User: The target is a tetratricopeptide repeat protein from Escherichia coli.

Target sequence: MKQDPKNDIVDALPSQRQDTPVEDMFENKLTQDNVDNVYACAYELYKKGRLDDAENLFRLLFMYDCKNVDYVIGLGAVFQLKEKYTAACGMYSLAYALDPSQIKCIFYAAQCYLAMKNYNLAADFFKLVVKESSDEKMKNQAGNYYDFIQNLLAEQPEAVDKFLEQSKT

Starting minibinder sequence: MRKLSPKLIRKLLRPLFEAYGYFKNGRDDDFFGDDDDDDDDLSPDEREERREWNLFMAEVLKPAIIYVIGRLRQ

In silico complex, binder last:
Amino acid sequence: MKQDPKNDIVDALPSQRQDTPVEDMFENKLTQDNVDNVYACAYELYKKGRLDDAENLFRLLFMYDCKNVDYVIGLGAVFQLKEKYTAACGMYSLAYALDPSQIKCIFYAAQCYLAMKNYNLAADFFKLVVKESSDEKMKNQAGNYYDFIQNLLAEQPEAVDKFLEQSKT
Amino acid sequence: MRKLSPKLIRKLLRPLFEAYGYFKNGRDDDFFGDDDDDDDDLSPDEREERREWNLFMAEVLKPAIIYVIGRLRQ
């Protein structure tokens, strides 16, 4: 029994090796798929409320690609849930500057200003979201925030604080 | 700065312009500056969080801030 023609070929193979696909796979270990998996993990940790772990992964992703708007938004979202509203607003400002089509950054910044009790600025940004967003759900949410702020400021400014405490649950 | 209200967009982007001003002037101080009154009422924990944020801004975010400010000036 000859092993088979393939073993004969191995023994007689010329010096030009066929090892390009393996070496290309090795060179491609640092692909977008590896980074995308880290992003998916960071997002799941964020959803589970493991905010310190999510922050660490979003920081790592940002260090890898500091112009990727999704990583910047992810850091902003973590800071917002950690109630670090000034930092969150800074991240959302950066995200909008990177990609002005990201109207959700205005919406999230408005939520942060509302939490900081900057009611007039928050209302202005919510109104801007209503005008400019193509996402009907976000427009409705922004409109509800705007109307709530306007009504409470006109009649009972202290009731706005109680609403904010209830919406943090 | 495109199609949206320029006044509101400037307010949205104010944190970037303030951070750029500190980097441009050679200040690596607090993002809000030493003459900012916001520090007067901070607890020790809040002061440490602000310090950590300023270090993060200076070490990690600075290249991205410089990049986007350069684009906005075009």
């Amino acid at each position: 029994m000859k092993q088979d023609p393939k073993n004969d070929i191995v023994d007689a193979l010329p010096s030009q090796r066929q090892d390009t696909p393996v070496e290309d796979m090795f060179e491609n270990k640092l692909t977008q798929d590896n980074v995308d998996n880290v992003y998916a993990c960071a997002y799941e940790l964020y959803k589970k409320g493991r905010l310190d772990d999510a922050e660490n992964l979003f920081r790592l992703l940002f260090m890898y690609d500091c112009k990727n708007v999704d990583y910047v938004i992810g850091l902003g979202a973590v800071f917002q849930l950690k109630e670090k509203y000034t930092a969150a607003c800074g991240m959302y400002s950066l995200a909008y500057a990177l990609d002005p089509s990201q109207i959700k950054c205005i919406f999230y910044a408005a939520q942060c200003y509302l939490a900081m009790k900057n009611y007039n600025l928050a209302a202005d940004f919510f109104k801007l979201v209503v005008k400019e967003s193509s996402d009907e759900k976000m427009k409705n949410q922004a409109g509800n925030y705007y109307d709530f702020i306007q009504n409470l400021l006109a009649e009972q400014p202290e009731a706005v604080d109680k609403f904010l405490e209830q919406s943090k649950t | 700065m495109r199609k949206l209200s320029p006044k509101l967009i400037r307010k949205l982007l104010r944190p970037l312009f303030e951070a750029y001003g500190y980097f441009k002037n050679g200040r690596d101080d607090d993002f809000f500056g030493d003459d900012d009154d916001d520090d007067d009422d901070l607890s020790p924990d809040e002061r440490e969080e602000r310090r950590e944020w300023n270090l993060f801004m200076a070490e990690v975010l600075k290249p991205a801030i410089i990049y986007v400010i350069g684009r906005l000036r075009q």

All structures and binding effects here are predicted from modelled interfaces rather than measured.

Could R50K/W53S/F56M give the binder a tighter hold on the target?

Model: Yes, a far tighter hold is predicted, and this variant becomes the current lead. The starting design has no reliable placement on the target. Now, on the binder's second helix, S53 hydrogen-bonds to target R59 and M56 rests against target M63, although K50 sits near the like-charged target K84. Replacing two bulky aromatics may let the helix settle, but the substitutions arrive together, so none can take the credit alone.

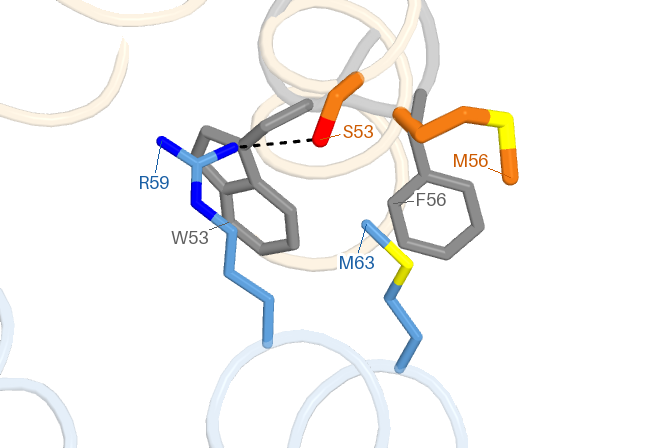
W53S and F56M beside target R59 and M63, with the old binder laid onto the new pose, old side chains in gray, new ones in orange and target residues in blue. Throughout, dashed lines are the polar contacts of just the one model drawn; the text goes by what most predictions agree on, which may be fewer bonds.

User: Is the L8I/L12F/L16K variant going to bind the target worse?

Model: Yes, far worse in the prediction. These three leucines on the binder's first helix form a hydrophobic stripe: L8 meets target Y96 and L128, L12 meets target S93, Y96 and A97, and L16 meets target G90 and L94. None of the replacements keeps a steady contact, and the binder adopts a different pose. Added bulk and a charge probably suit this largely nonpolar surface poorly.

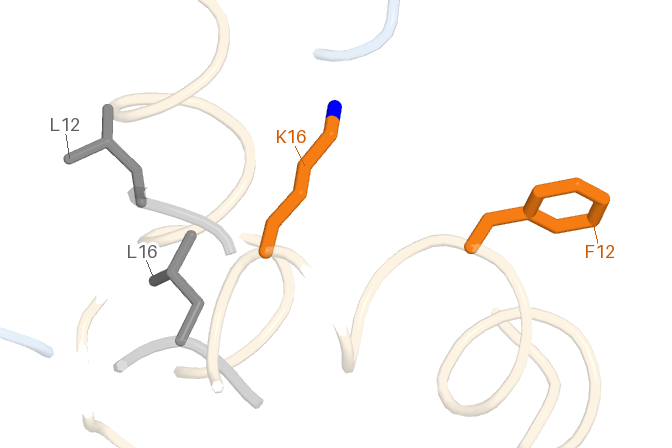
L12F and L16K, with the old binder laid onto the new pose and no target residue close enough to be drawn.

User: Does L8Y/E18H/D28E impair binding to the target?

Model: Yes, predicted binding is impaired. Binder Y8 keeps target L128 but loses target Y96, and binder L4 loses target A97. Binder positions 18 and 28 only graze the target before and after. A new salt bridge from binder K11 to target D124 and a hydrogen bond from binder R71 to the backbone of target L98 do not compensate. The larger tyrosine may fit less well than leucine.

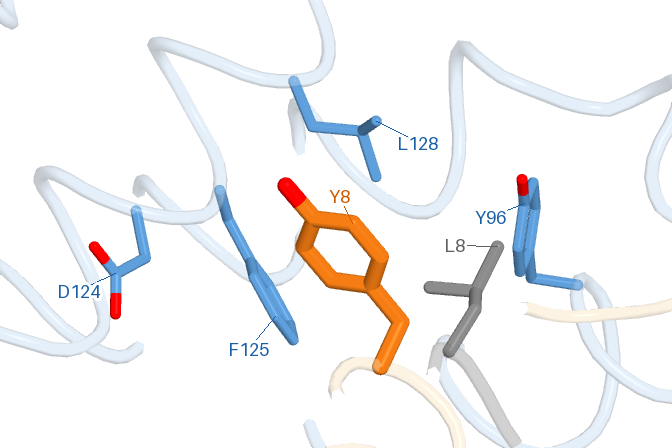
L8Y with target Y96, D124, F125 and L128.

User: Is L4A/Y22M/M56T expected to increase affinity for the target?

Model: No, a decrease is expected. L4, in the binder's opening loop, covers target Y96, A97 and P100, and alanine seems too short to reach them. Binder L8 also loses target Y96. Binder position 22 trades target A87 for T86, while T56 still touches target M63. The lost hydrophobic packing may outweigh new polar contacts with target D124 and Y85.

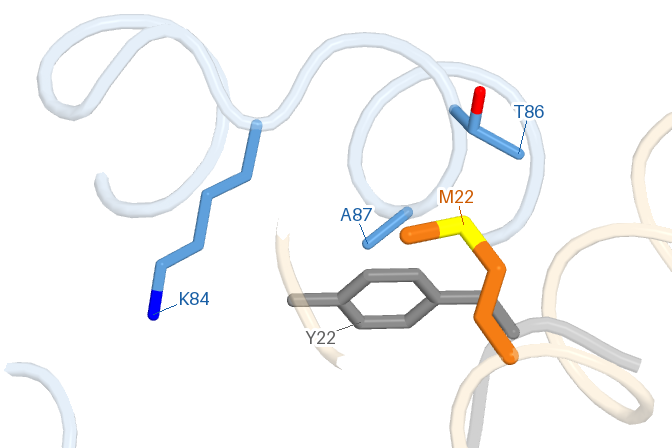
Y22M with target K84, T86 and A87.

User: Does the A19L/F31W/M57I variant bind the target less well than the current lead?

Model: Yes, less well, according to the prediction. On the binder's first helix, A19 only brushes the target, whereas L19 presses against target A87, G90 and M91. Binder I57 keeps methionine's partners, target R59, F62 and M63, and loop position 31 stays out of steady contact. Binder K11 gains contacts, but binder L4 and L12 lose target A97 and binder R14 loses target L121. Extra bulk at 19 may nudge the helix, though the contacts give no clear cause.

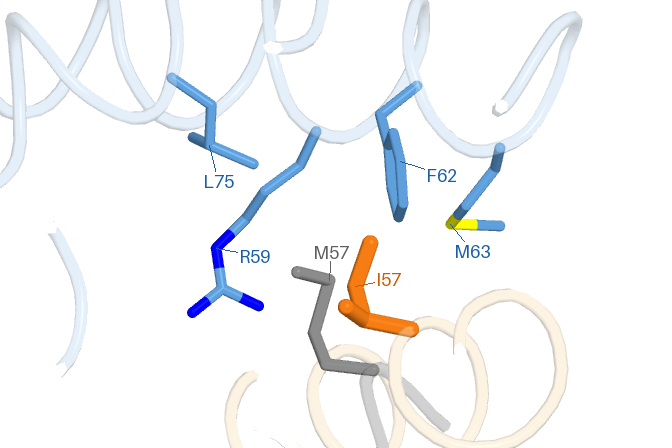
M57I with target R59, F62, M63 and L75.

User: Could L12T/F23Y/S53N give the binder a tighter hold?

Model: No, the modelled hold is far looser. Binder T12 makes a backbone hydrogen bond to target S93 and touches target Y96 and I106, but gives up target A97. Binder Y23 keeps target A87 but loses the aromatic contact with target F79, and binder N53 lacks serine's hydrogen bond to target R59. Both helices lose contacts, and added polarity at 12 and 23 plausibly contributes.

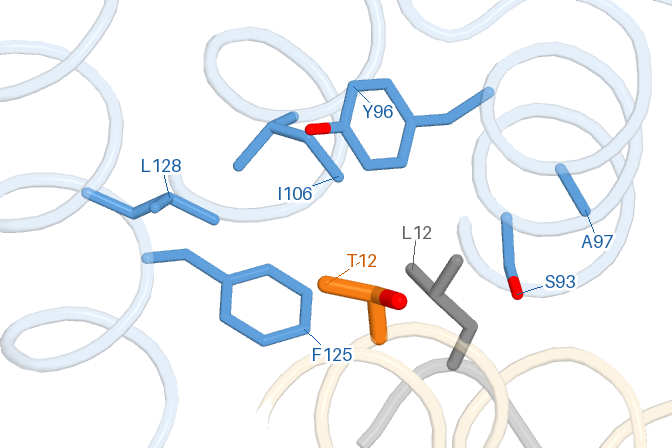
L12T with target S93, Y96, A97 and I106.

User: Is the R2K/A64M/L72Y variant going to bind worse?

Model: No, it is predicted to bind better and becomes the current lead. On the binder's second helix, A64 touches only target L94, while the longer, flexible M64 reaches target C66, K67, L94 and L98. Binder L72 has no steady partner, but Y72 lies against target A97 and hydrogen-bonds to its backbone. Binder Y22 and R71 also gain hydrogen bonds. Together these gains seem to outweigh the losses, which include binder R2's salt bridge with target E132.

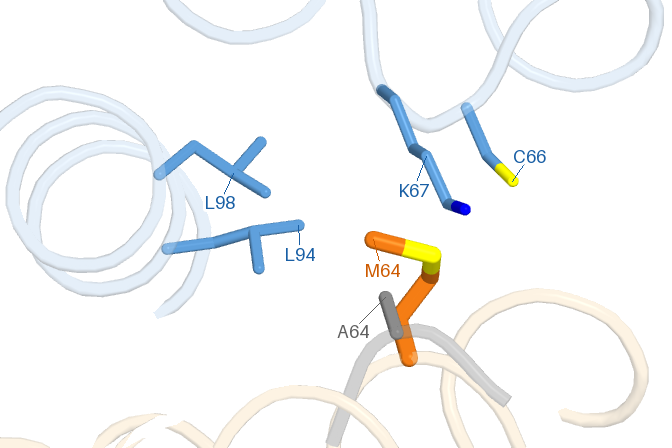
A64M with target C66, K67, L94 and L98.

User: Does D38Q/N54W/M64S impair binding?

Model: Yes, predicted binding is severely impaired, and no reliable pose remains. Binder N54 hydrogen-bonds to target R59 in the current lead, and tryptophan is a bulky, poor substitute. Serine at binder position 64 is too short and polar to reproduce methionine's packing. Either could matter, while D38 lies in a binder loop with no target partner.

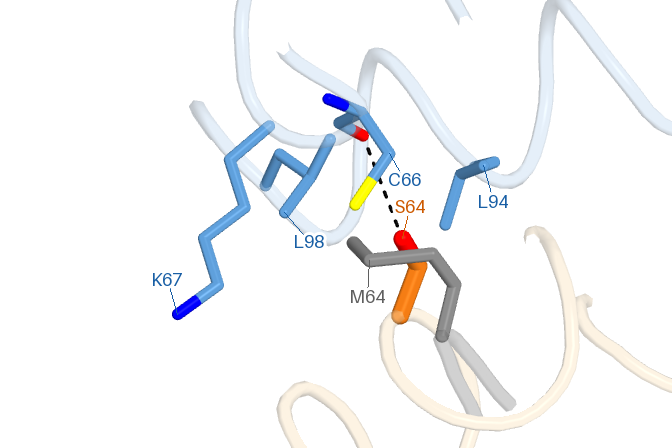
M64S with target C66, K67, L94 and L98.

User: Is P15M/F23Y/R71Y expected to increase affinity?

Model: No, a large decrease is expected, again without a dependable pose. In the current lead, binder P15 nestles against target C89, S93 and Y113, binder F23 meets target F79, and binder R71 hydrogen-bonds to the backbone of target A97 and L98. Methionine may crowd the first site, and tyrosine cannot mimic arginine's multiple donors. F23Y appears in both this and an earlier large setback, but never alone.

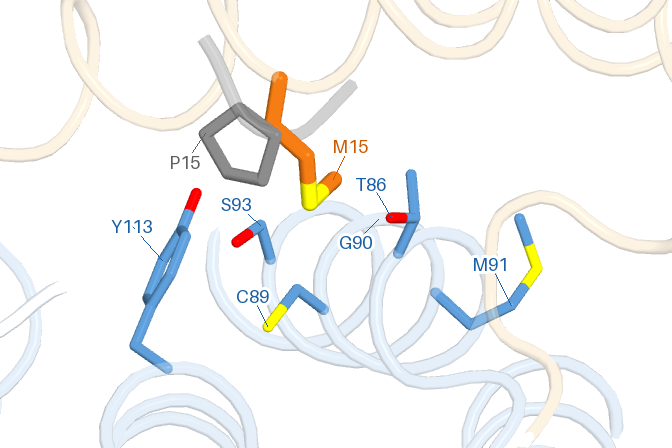
P15M laid onto the earlier design's pose, with target C89, G90, S93 and Y113.

User: Does the P15A/N54D/P63K variant bind less well than the current lead?

Model: No, it binds better in the prediction and takes over as the current lead. Binder D54 turns a hydrogen bond with target R59 into a salt bridge, adding charge attraction. Binder A15 touches the target more lightly than proline, and binder position 63 has no steady contact either way. Removing two prolines may steady the helices, though that cannot be separated from the salt bridge. The gain comes despite lost contacts with target K84, G90 and M91.

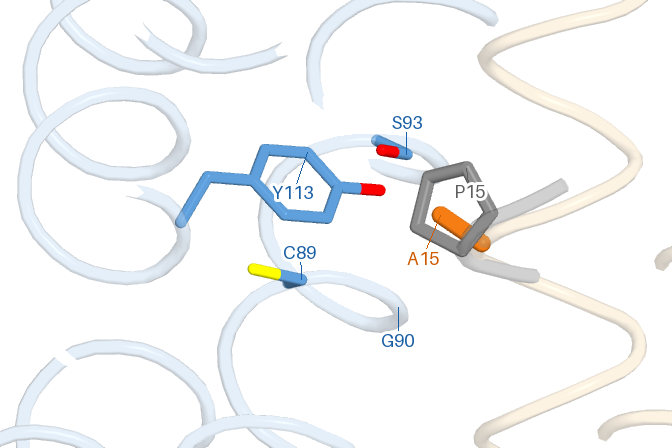
P15A with target C89, G90, S93 and Y113.

User: Could L4W/R14E/F23V give the binder a tighter hold?

Model: No, a far looser hold is predicted. Binder W4 keeps target Y96 and P100 and adds A97, but binder E14 loses arginine's packing against target L121, and binder V23 reaches neither target F79 nor A87. Binder K2 also loses a salt bridge with target E132, which it makes in the current lead. The shorter side chains at 14 and 23 are plausible causes.

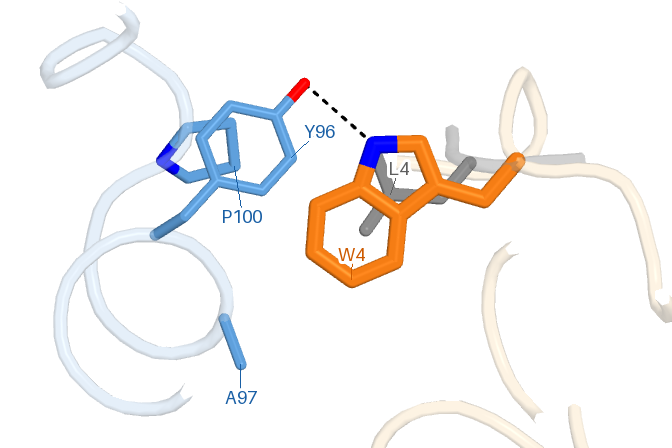
L4W with target Y96, A97 and P100.

User: Is the I9V/L16I/E59D variant going to bind worse?

Model: No, about equally by prediction, so the current lead stays. Binder I16 keeps leucine's contact with target L94 and adds target S93, consistent with a site that accepts a similar hydrophobic side chain. Binder positions 9 and 59 have no steady target contact before or after.

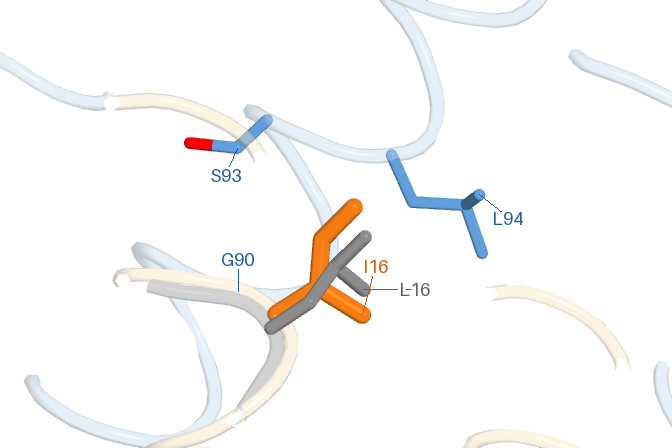
L16I with target G90, S93 and L94.

User: Does I9V/L16I/F17R impair binding?

Model: No, predicted binding is left essentially intact, with no change of lead. Binder I16 again meets target S93 and L94, and V9 has no partner. Swapping an aromatic for a charge at binder position 17 is drastic, but neither side chain engages the target, which probably explains the tolerance.

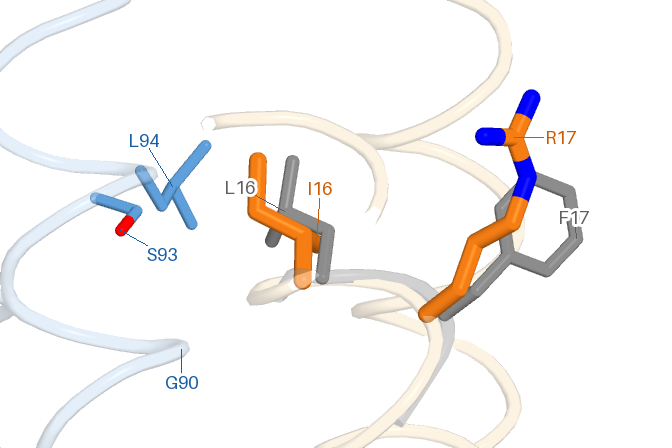
L16I and F17R with target G90, S93 and L94.

User: Is L16I/F17R/E18A expected to increase affinity?

Model: No, little change is expected, and the current lead stands. Binder I16 and R17 behave as before. Binder position 18 only skims target T86 as either glutamate or alanine, so its charge seems to contribute little.

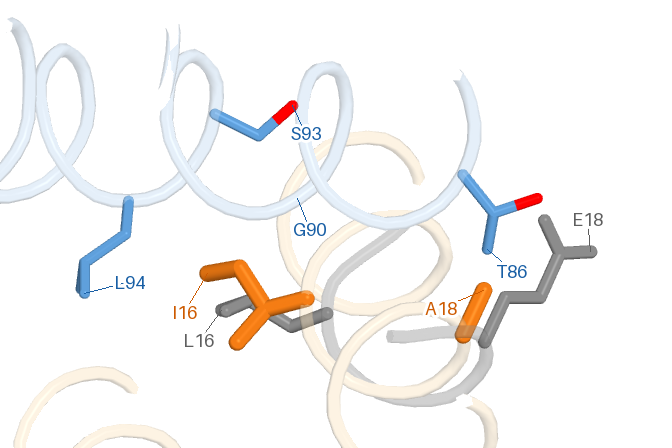
L16I and E18A with target T86, G90, S93 and L94.

User: Does the E18A/D40I/E59D variant bind less well than the current lead?

Model: No, it is predicted to bind about as well, and is not carried forward. Binder A18 still grazes target T86, while binder loop position 40 and helix position 59 make no steady target contact. The main interface appears undisturbed.

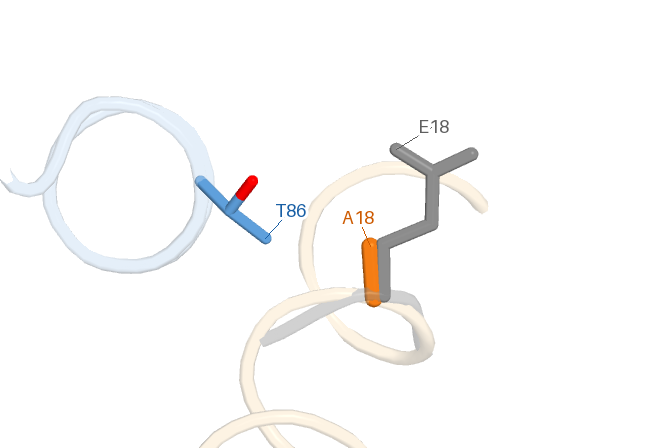
E18A with target T86.

User: Could L8A/K11P/D28N give the binder a tighter hold?

Model: No, the computed hold is looser. Binder K11 does two jobs: its hydrocarbon stem lies against target L121 and F125, and its charged tip pairs with target D124. Proline keeps only the F125 contact and may distort the helix. Binder A8 still touches target L128, and position 28 has no steady partner, so K11P is the likeliest cause, though it is not isolated.

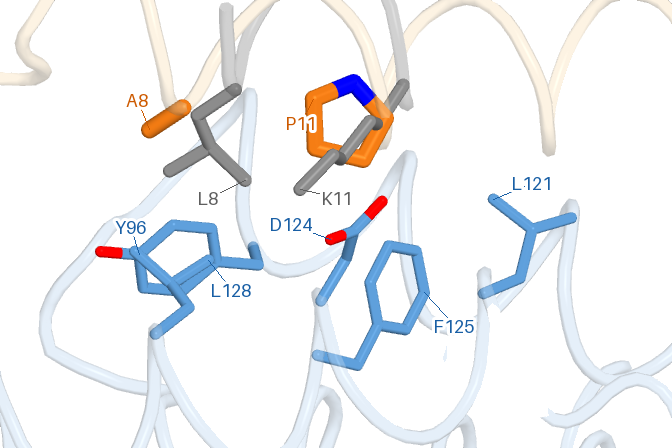
K11P and L8A with target Y96, L121, D124, F125 and L128.

User: Is the K11E/S53N/M64F variant going to bind worse?

Model: Yes, far worse in the prediction, with no convincing pose. Glutamate at binder position 11 would face the like-charged target D124. Binder S53's hydrogen bond to target R59 is at risk, as in the earlier S53N variant. A rigid phenylalanine may also fit poorly where binder M64 meets target C66, K67 and L94. Any of the three could contribute.

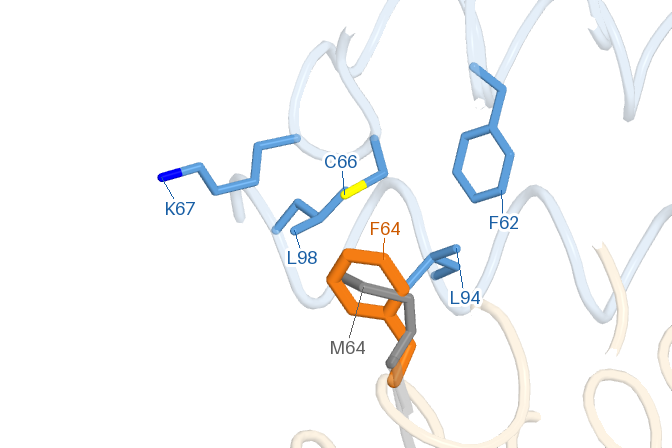
M64F with target F62, C66, K67, L94 and L98.

User: Does K2E/K11A/L12A impair binding?

Model: Yes, predicted binding is impaired, and the pose shifts. Binder K2 hydrogen-bonds to target Y96, rests on P100 and pairs with E132, whereas E2 merely brushes P100. Binder A11 keeps only target F125, and binder A12 only target Y96. Binder K7 takes over the salt bridge with target D124, which may soften the loss.

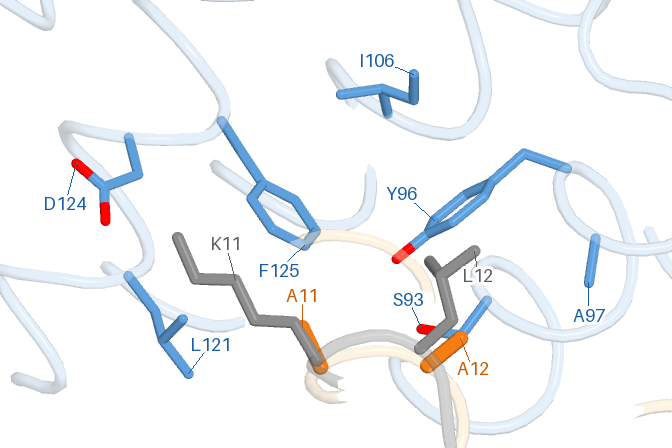
K11A and L12A with target S93, Y96, A97, L121, D124 and F125.

User: Which design is best overall, and what does this target want from a binder?

Model: The best carries R50K/W53S/F56M, R2K/A64M/L72Y and P15A/N54D/P63K. It is predicted to bind far better than the start, with a confidently modelled interface.

Final sequence: MKKLSPKLIRKLLRALFEAYGYFKNGRDDDFFGDDDDDDDDLSPDEREEKRESDLMMAEVLKKMIIYVIGRYRQ

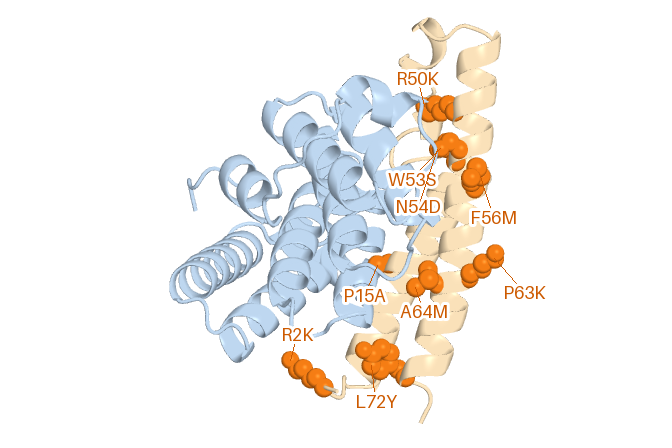
The final complex, with the target in pale blue, the binder in pale orange and side chains that differ from the start as orange spheres.

The predictions favor two binder helices with hydrophobic faces and well-matched charges. On the opening loop and first helix, they favor leucines at binder positions 4, 8 and 12 against target Y96, A97, P100 and L128, leucine or isoleucine at 16 against target L94, and phenylalanine at 23 against target F79. Binder K2 and K11 complement target E132 and D124, R14 covers target L121, and small side chains appear to suit binder positions 15 and 19.

On the second helix, they favor binder S53 and D54 beside target R59, methionines at 56 and 57 against target M63 and its neighbors, and M64 across target C66, K67 and L94. Binder R71 and Y72 supply hydrogen bonds to the target backbone at L98 and A97.

Binder positions 9, 17, 18, 40 and 59 tolerate the substitutions tried. Although the substitutions come in groups, the predictions argue against removing the positive charges at binder positions 2, 11 and 14, shrinking the hydrophobic anchors or making them polar, and adding bulk where the helices already lie close to the target.